Mutations in a nanobody modelled against an FMN-binding domain-containing protein

The starting design was a 113-residue nanobody that met its target, an FMN-binding domain-containing protein, with all three CDR loops. All structures and effects described here came from comparing computed predictions, and none was measured.

Target sequence: MKKMLFILTFLINVLSFSALKNGIYSVEKKYDGNWSSFVKLTIKDGKIIGAQYDRRNQNGELFSMSQSSFRDVSLEISRNLVNTQNVNSVTGKDAKALSEFKELSNFLINKANNGEVGEFKM

Starting nanobody sequence: DVQLVESGGGLVQPGGSLRLSCAASESISGILVMAWYRQGPGEQRELVAVITNGGKPKYADSVKGRFTISRDNAKNMVYLLMSNLRPEDTAVYYCNRLGLGPWGQGTQVTVSS

Computed backbone of the complex, before any changes:
Amino acid sequence: MKKMLFILTFLINVLSFSALKNGIYSVEKKYDGNWSSFVKLTIKDGKIIGAQYDRRNQNGELFSMSQSSFRDVSLEISRNLVNTQNVNSVTGKDAKALSEFKELSNFLINKANNGEVGEFKM
Amino acid sequence: DVQLVESGGGLVQPGGSLRLSCAASESISGILVMAWYRQGPGEQRELVAVITNGGKPKYADSVKGRFTISRDNAKNMVYLLMSNLRPEDTAVYYCNRLGLGPWGQGTQVTVSS
């Protein structure tokens, strides 16, 4: 019994290390006027453990802080991704925001596949 | 939600081979890591193999060199080719996104003479 527990614990630790580079993958793309859209994905042990989709202006102010309907959409999309772990099956009320989120997030999946942690511009 | 259907299990003699299949109801191209797990009688579910979106595999030590995981994002399929099977490989095998439910019914693999 003690050998079985020890072996199981060892196997779990080995596999949890191996999937992808841990870190924050982020990308920004010009949206309209003074705004840029961005996605940040926090990846740990092969899972997306956090996601942020938002827009910011030249002063770094977030669109979600002044636009409550967009904040609700942004939170819904981000929560749905973390819950499903599938960028392409994410749902949300705003079809254009959803399409933008998927574009930016698939860009980051490609970066993750290549081991490229960091901040990017599209 | 992604629905996952495992198949290809069965009864096999020690030293035999099986190929397990996992069919997803939605695109898996947006999933970073797909995994195979197994659960033997009275045991906890354990991770057997993983494969990244880009096709890089990793294996548990107990199956390394005998099992091969592969992934076809275009067909929404994940496979586990099992060779040189042993009685201790007897389990229900499950496919999923790494570390996340819900679970399918699994496919039973029984290795016995």

Numbering is sequential along each chain and follows no antibody scheme. In CDR1, Leu32 rested against the hydrophobic target residues Leu20, Ile43 and Ile109, while Ser27, Ser29 and Gly30 formed hydrogen bonds along target Asn86 to Asn88. CDR2 lay across target Ser18 to Leu20 and reached the helical Asn113. CDR3 touched target Gly46, Thr84 and Gln85.

The first mutation, I31F in CDR1, was predicted to weaken binding greatly. Ile31 had packed against target Asn86, but with phenylalanine the nanobody could not be placed reliably. The larger ring may have been hard to accommodate in this version of the interface, and the starting design remained the current lead.

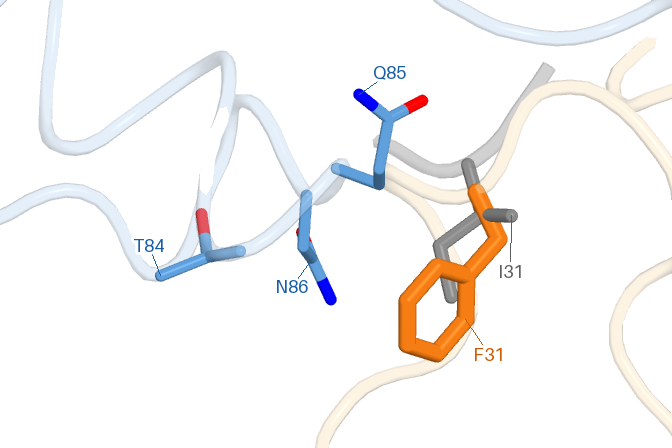
I31F beside target Thr84, Gln85 and Asn86, with the old side chain in gray, the new one in orange and target residues in blue. Dashes in these pictures mark polar contacts in a single prediction; the text counts only contacts that most of the models share.

What T52N+N53S did, in essence, was leave predicted binding as it was. In CDR2, Asn52 added hydrogen bonds to the backbone of target Ala19 and Asn113. Ser53 still bonded to target Asn113 but lacked the packing of Asn53 against target Ile109, and binder Gly54 lost its hydrogen bond. Gains and losses may have cancelled, and the pair was not kept.

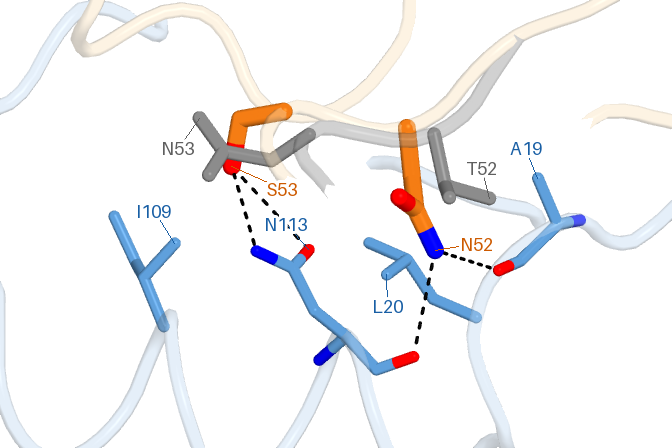
T52N+N53S with target Ala19, Leu20, Ile109 and Asn113.

The CDR2 candidate T52N+K56T was flagged by the prediction as probably tighter than the current lead. Where Thr52 had only packed against target Ala19 and Leu20, the Asn52 amide bridged the backbones of target Ala19 and Asn113. Binder Val33 also gained contact with target Leu20, and binder Lys58 and Ala60 with target Phe17. Position 56 stayed peripheral, making the bridge a plausible explanation, although neither mutation was tested alone. Both were carried forward.

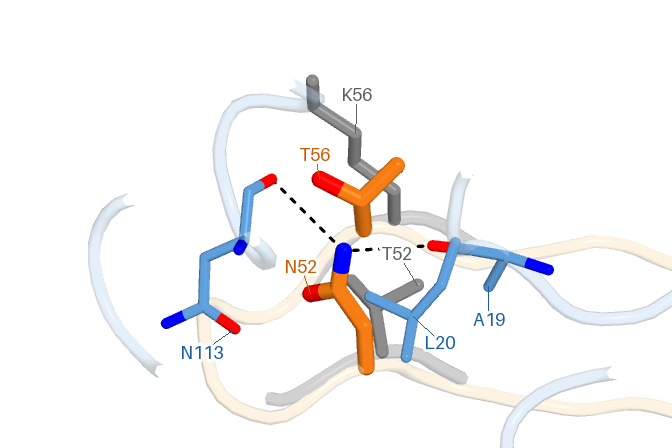
T52N+K56T with target Ala19, Leu20 and Asn113.

Due to N53S, the modelled interaction was undermined. Serine kept a hydrogen bond to target Asn113 but no longer reached Ile109, and binder Asn52 and Gly54 both lost their bonds to target Asn113. In this setting the longer asparagine seemed to support its CDR2 neighbours, and it was retained.

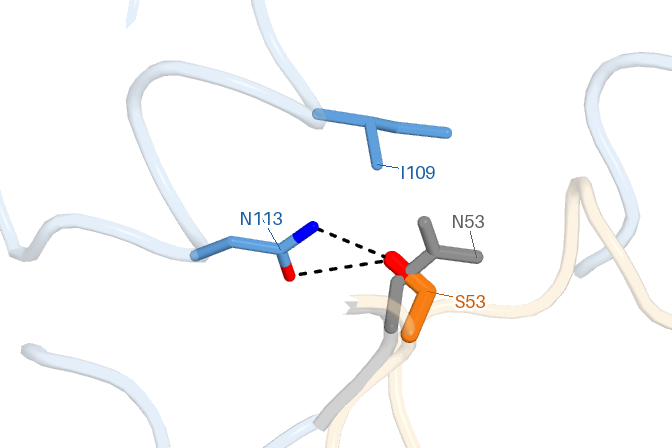
N53S with target Ile109 and Asn113.

L32V+L98Q was predicted to weaken binding severely. Leu32 in CDR1 had nestled among target Leu20, Ile43, Ile48 and Ile109, and Leu98 in CDR3 had covered target Gly46. The candidate gave no dependable complex. Shortening one hydrophobic side chain or making the other polar could each have been responsible.

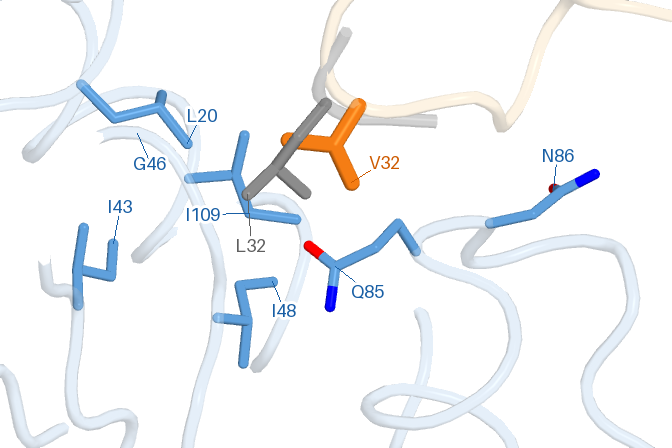
L32V amid target residues including Leu20, Ile43, Ile48 and Ile109.

The net effect of K58M+G99R was to reduce predicted binding sharply. In CDR2, Lys58 had touched target Phe17 and Ala19, whereas methionine kept only Phe17. In CDR3, Arg99 merely grazed target Asp45 and Lys47, adding little over glycine. The nanobody shifted, and its Asn52 lost the bond to target Ala19, but the damage could not be assigned to either mutation alone.

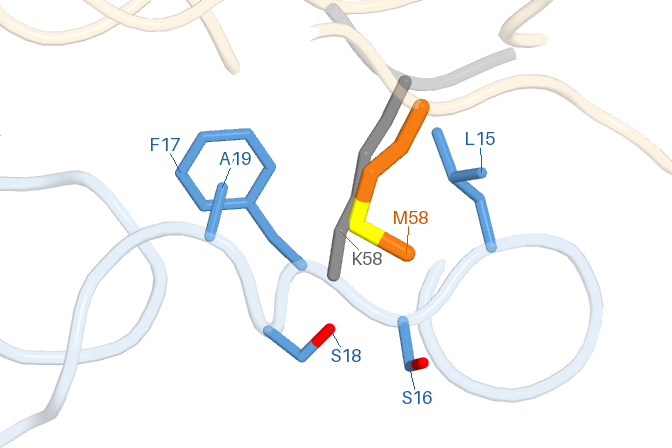
K58M beside the target segment from Leu15 to Ala19.

V33Q in CDR1 emerged from the modelling as probably tighter than the current lead. Valine had offered only packing, against target Leu20 and Gly46. Glutamine lay along target Ser18 to Leu20 and formed hydrogen bonds with Ser18 and the Ala19 backbone, while binder Leu98 and Leu100 gained contact with target Lys47. A longer side chain ending in an amide appeared to suit the polar groups of this target loop, and the mutation was kept.

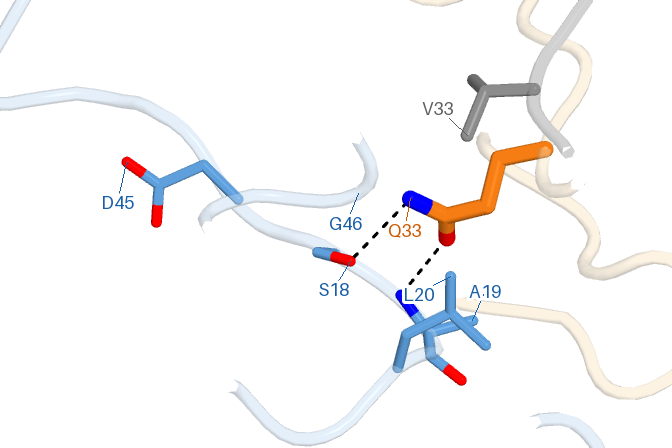
V33Q with target Ser18, Ala19, Leu20, Asp45 and Gly46.

With Q33I, the computed interaction was undermined. Isoleucine returned to valine-like packing against target Leu20 and Gly46 and gave up the bonds to Ser18 and Ala19. This suggested that hydrophobic bulk could not replace the amide, and Gln33 stayed.

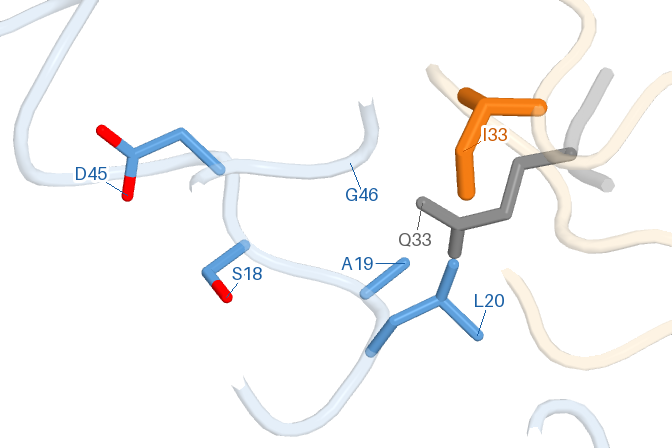
Q33I with target Ser18, Ala19, Leu20, Asp45 and Gly46.

I31F+N53S improved predicted binding and became the current lead. Phe31 only brushed target Asn86, where isoleucine had packed, and Ser53 bonded to target Asn113 without reaching Ile109. Binder Ser27 and Gly30 lost their backbone bonds, but new hydrogen bonds ran from binder Gln33 and Arg97 to the backbone of target Gly46 and Gln85, respectively. Each mutation had been unfavorable alone in an earlier design, so the gain may have depended on their pairing or on the presence of Gln33.

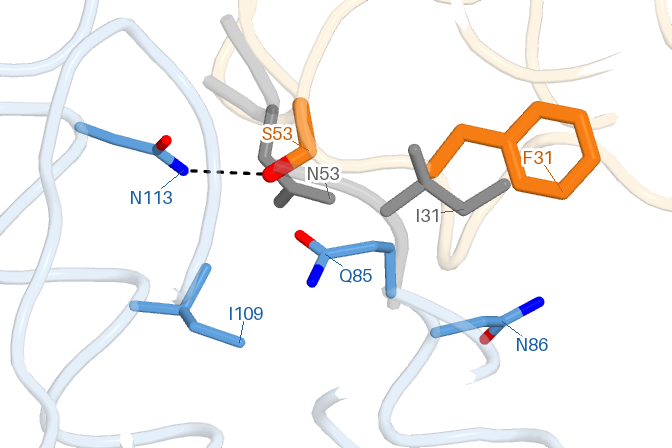
I31F+N53S with target Gln85, Asn86, Ile109 and Asn113.

What Q33F did was reduce expected binding drastically. Gln33 had been bonded to target Ser18, Ala19 and Gly46, and no trustworthy arrangement was found once it was replaced. A phenyl ring cannot form those hydrogen bonds and may also have crowded the site.

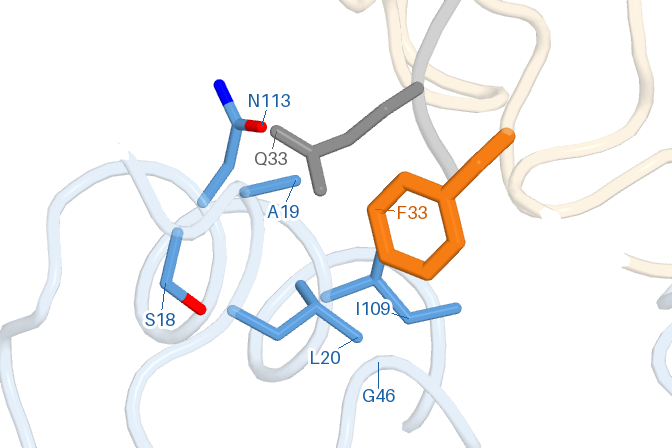
Q33F with target residues including Ser18, Ala19, Leu20 and Gly46.

V50I+S53L in CDR2 was flagged as probably far looser than the current lead in the prediction. Val50 had sat against target Phe17, Ser18 and Ala19, and Ser53 had bonded to target Asn113. The candidate's placement was too uncertain to interpret, leaving added bulk at position 50 and the lost hydroxyl at 53 as possible causes.

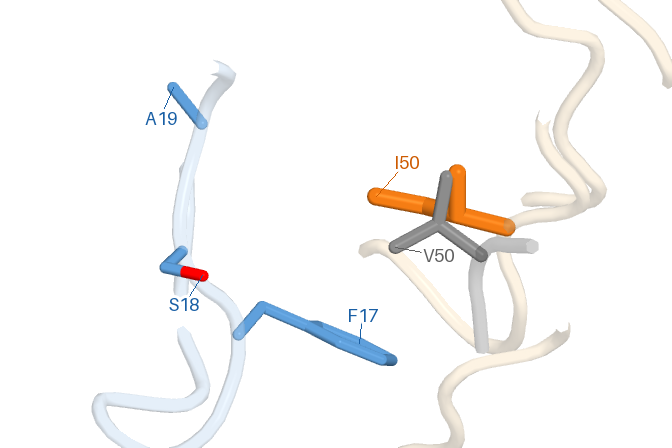
V50I with target Phe17, Ser18 and Ala19.

Owing to G30V in CDR1, the modelled interaction was badly undermined. Gly30 had only skimmed target Gln85 to Asn88, yet valine left the nanobody without a well-defined position. Glycine may have allowed a close approach or a backbone shape that a branched residue could not.

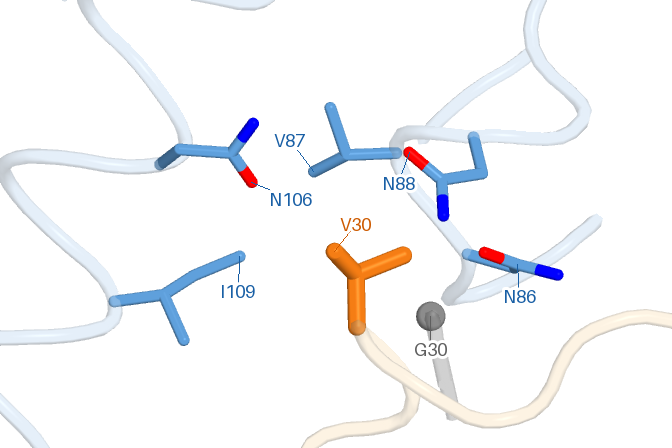
G30V with target Asn86, Val87, Asn88, Asn106 and Ile109.

F31Y+Q33F was predicted to weaken binding greatly, and no reliable complex emerged. Phe31 had made only marginal contact with target Asn86, whereas Gln33 had anchored CDR1 through hydrogen bonds. Q33F alone had been similarly damaging, and adding a hydroxyl at position 31 did not rescue it.

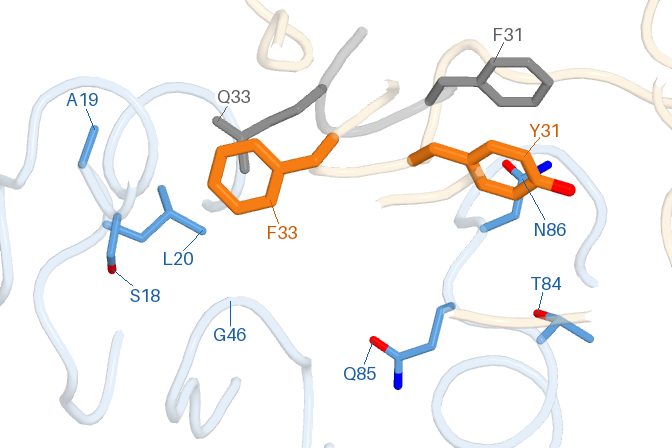
F31Y+Q33F with target Ser18 to Leu20, Gly46 and Thr84 to Asn86.

What Q33I did, when applied to the current lead with Phe31 and Ser53, was reduce predicted binding steeply. Isoleucine packed against target Ala19, Leu20 and Gly46 but made none of glutamine's hydrogen bonds, and binder Arg97 lost its bond to target Gln85. Binder Ser27 and Gly30 regained their backbone bonds without compensating. The larger penalty this time suggested that the interface had grown more dependent on Gln33.

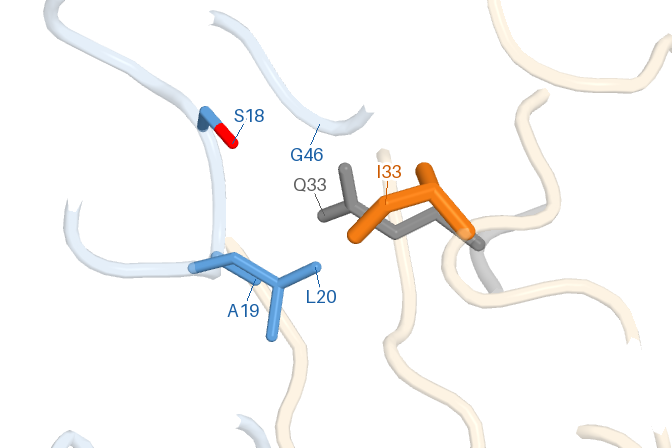
Q33I with target Ser18, Ala19, Leu20 and Gly46.

S29W in CDR1 was modelled as probably looser than the current lead. Tryptophan exchanged serine's hydrogen bond to target Asn88 for packing against the same residue. Binder Lys58 gained a bond to the backbone of target Ser18, but binder Gln33 lost its bond to target Gly46. A small hydroxyl seemed the better partner for this polar patch.

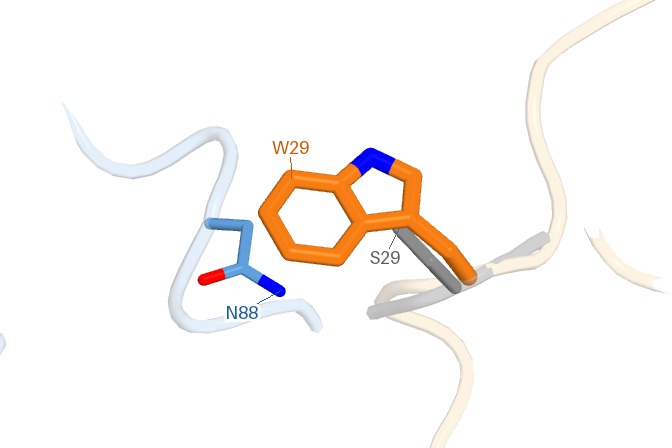
S29W with target Asn88.

Due to T56N+R97Y, the predicted interaction was undermined. In CDR2, Asn56 gained a bond to the backbone of target Asn113, which threonine had scarcely touched. In CDR3, however, Arg97 had bonded to the backbone of target Thr84 and Gln85, and tyrosine found no stable contact. Binder Gln33 also lost its bond to target Gly46. Removing arginine's long hydrogen-bond donor was the likelier cause, though it was not isolated.

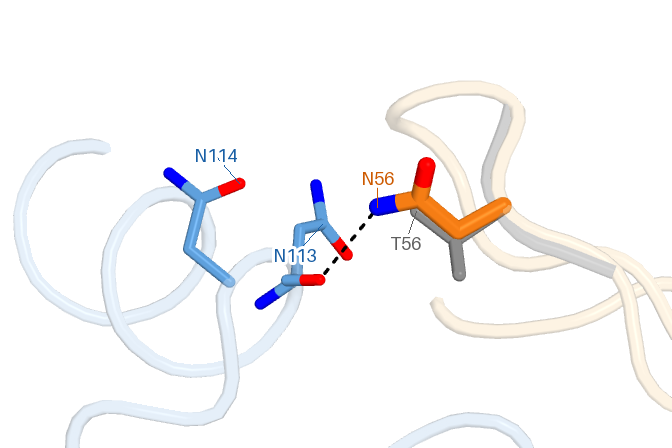
T56N with target Asn113 and Asn114.

L98F in CDR3 improved predicted binding and was carried forward. Leu98 had packed against target Gly46 and made a backbone hydrogen bond to target Lys47. Phenylalanine lacked that bond but spanned target Gly46 and Ser18. Its broad ring may have helped by covering both of the target loops that binder Gln33 engaged.

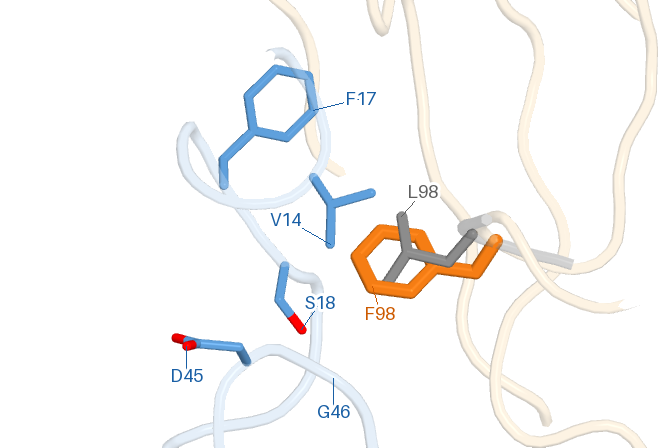
L98F with target Val14, Phe17, Ser18, Asp45 and Gly46.

The effect of N52Y in CDR2 was to reduce computed binding severely. Asn52 had linked the backbones of target Ala19 and Asn113 while resting against Leu20, and with tyrosine no convincing placement remained. The ring was probably too large for this space and unable to reproduce the compact amide bridge.

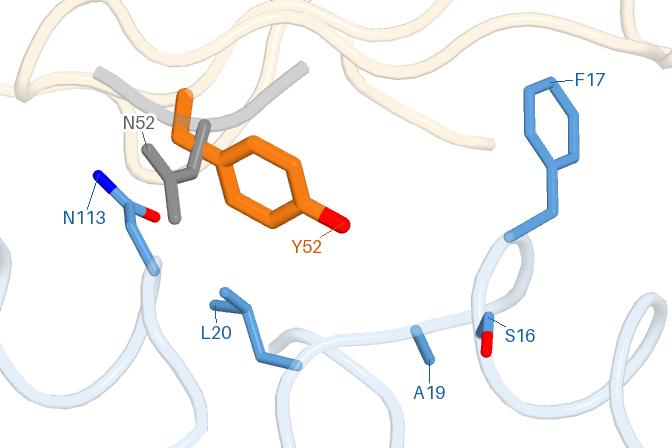
N52Y with target Ser16, Phe17, Ala19, Leu20 and Asn113.

The best design overall carried I31F+V33Q+T52N+N53S+K56T+L98F. Its interface was modelled with confidence, and it was predicted to bind far better than the starting design.

Final nanobody sequence: DVQLVESGGGLVQPGGSLRLSCAASESISGFLQMAWYRQGPGEQRELVAVINSGGTPKYADSVKGRFTISRDNAKNMVYLLMSNLRPEDTAVYYCNRFGLGPWGQGTQVTVSS

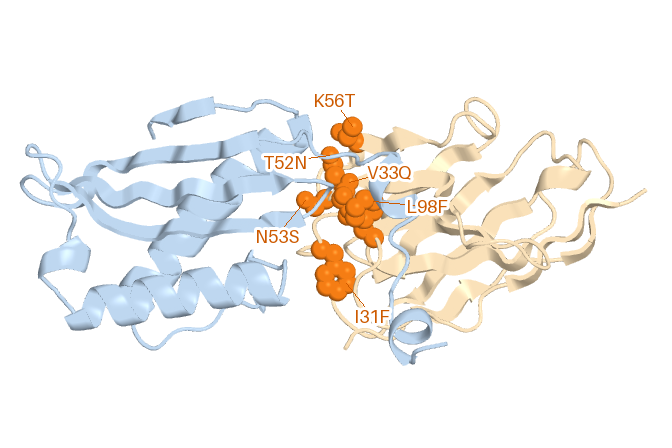
The whole final complex, with the target in pale blue, the nanobody in pale orange and side chains that differ from the start as orange spheres.

Taken together, the predictions favored a binder that gripped the target loop from Phe17 to Leu20 and tied it to target Gly46 and Asn113, largely through hydrogen bonds to backbone. Amides suited this role, with glutamine at binder position 33 and asparagine at 52. Around them, the favored design placed hydrophobic side chains: Leu32 against target Leu20, Ile48 and Ile109, Val50 against target Phe17 to Ala19, and Phe98 across target Ser18 and Gly46. Binder Leu47, Lys58 and Ala60 surrounded target Phe17, and binder Arg97 held the backbone of target Thr84 and Gln85. A small polar residue at position 53 suited target Asn113, although the best choices there and at position 31 depended on the rest of the design.

The predictions disfavored hydrophobic replacements for binder Gln33, tyrosine at 52, valine in place of Gly30 and tryptophan in place of Ser29. Replacing binder Leu32, Val50, Lys58 or Arg97 also looked unfavorable, but that evidence came only from paired mutations.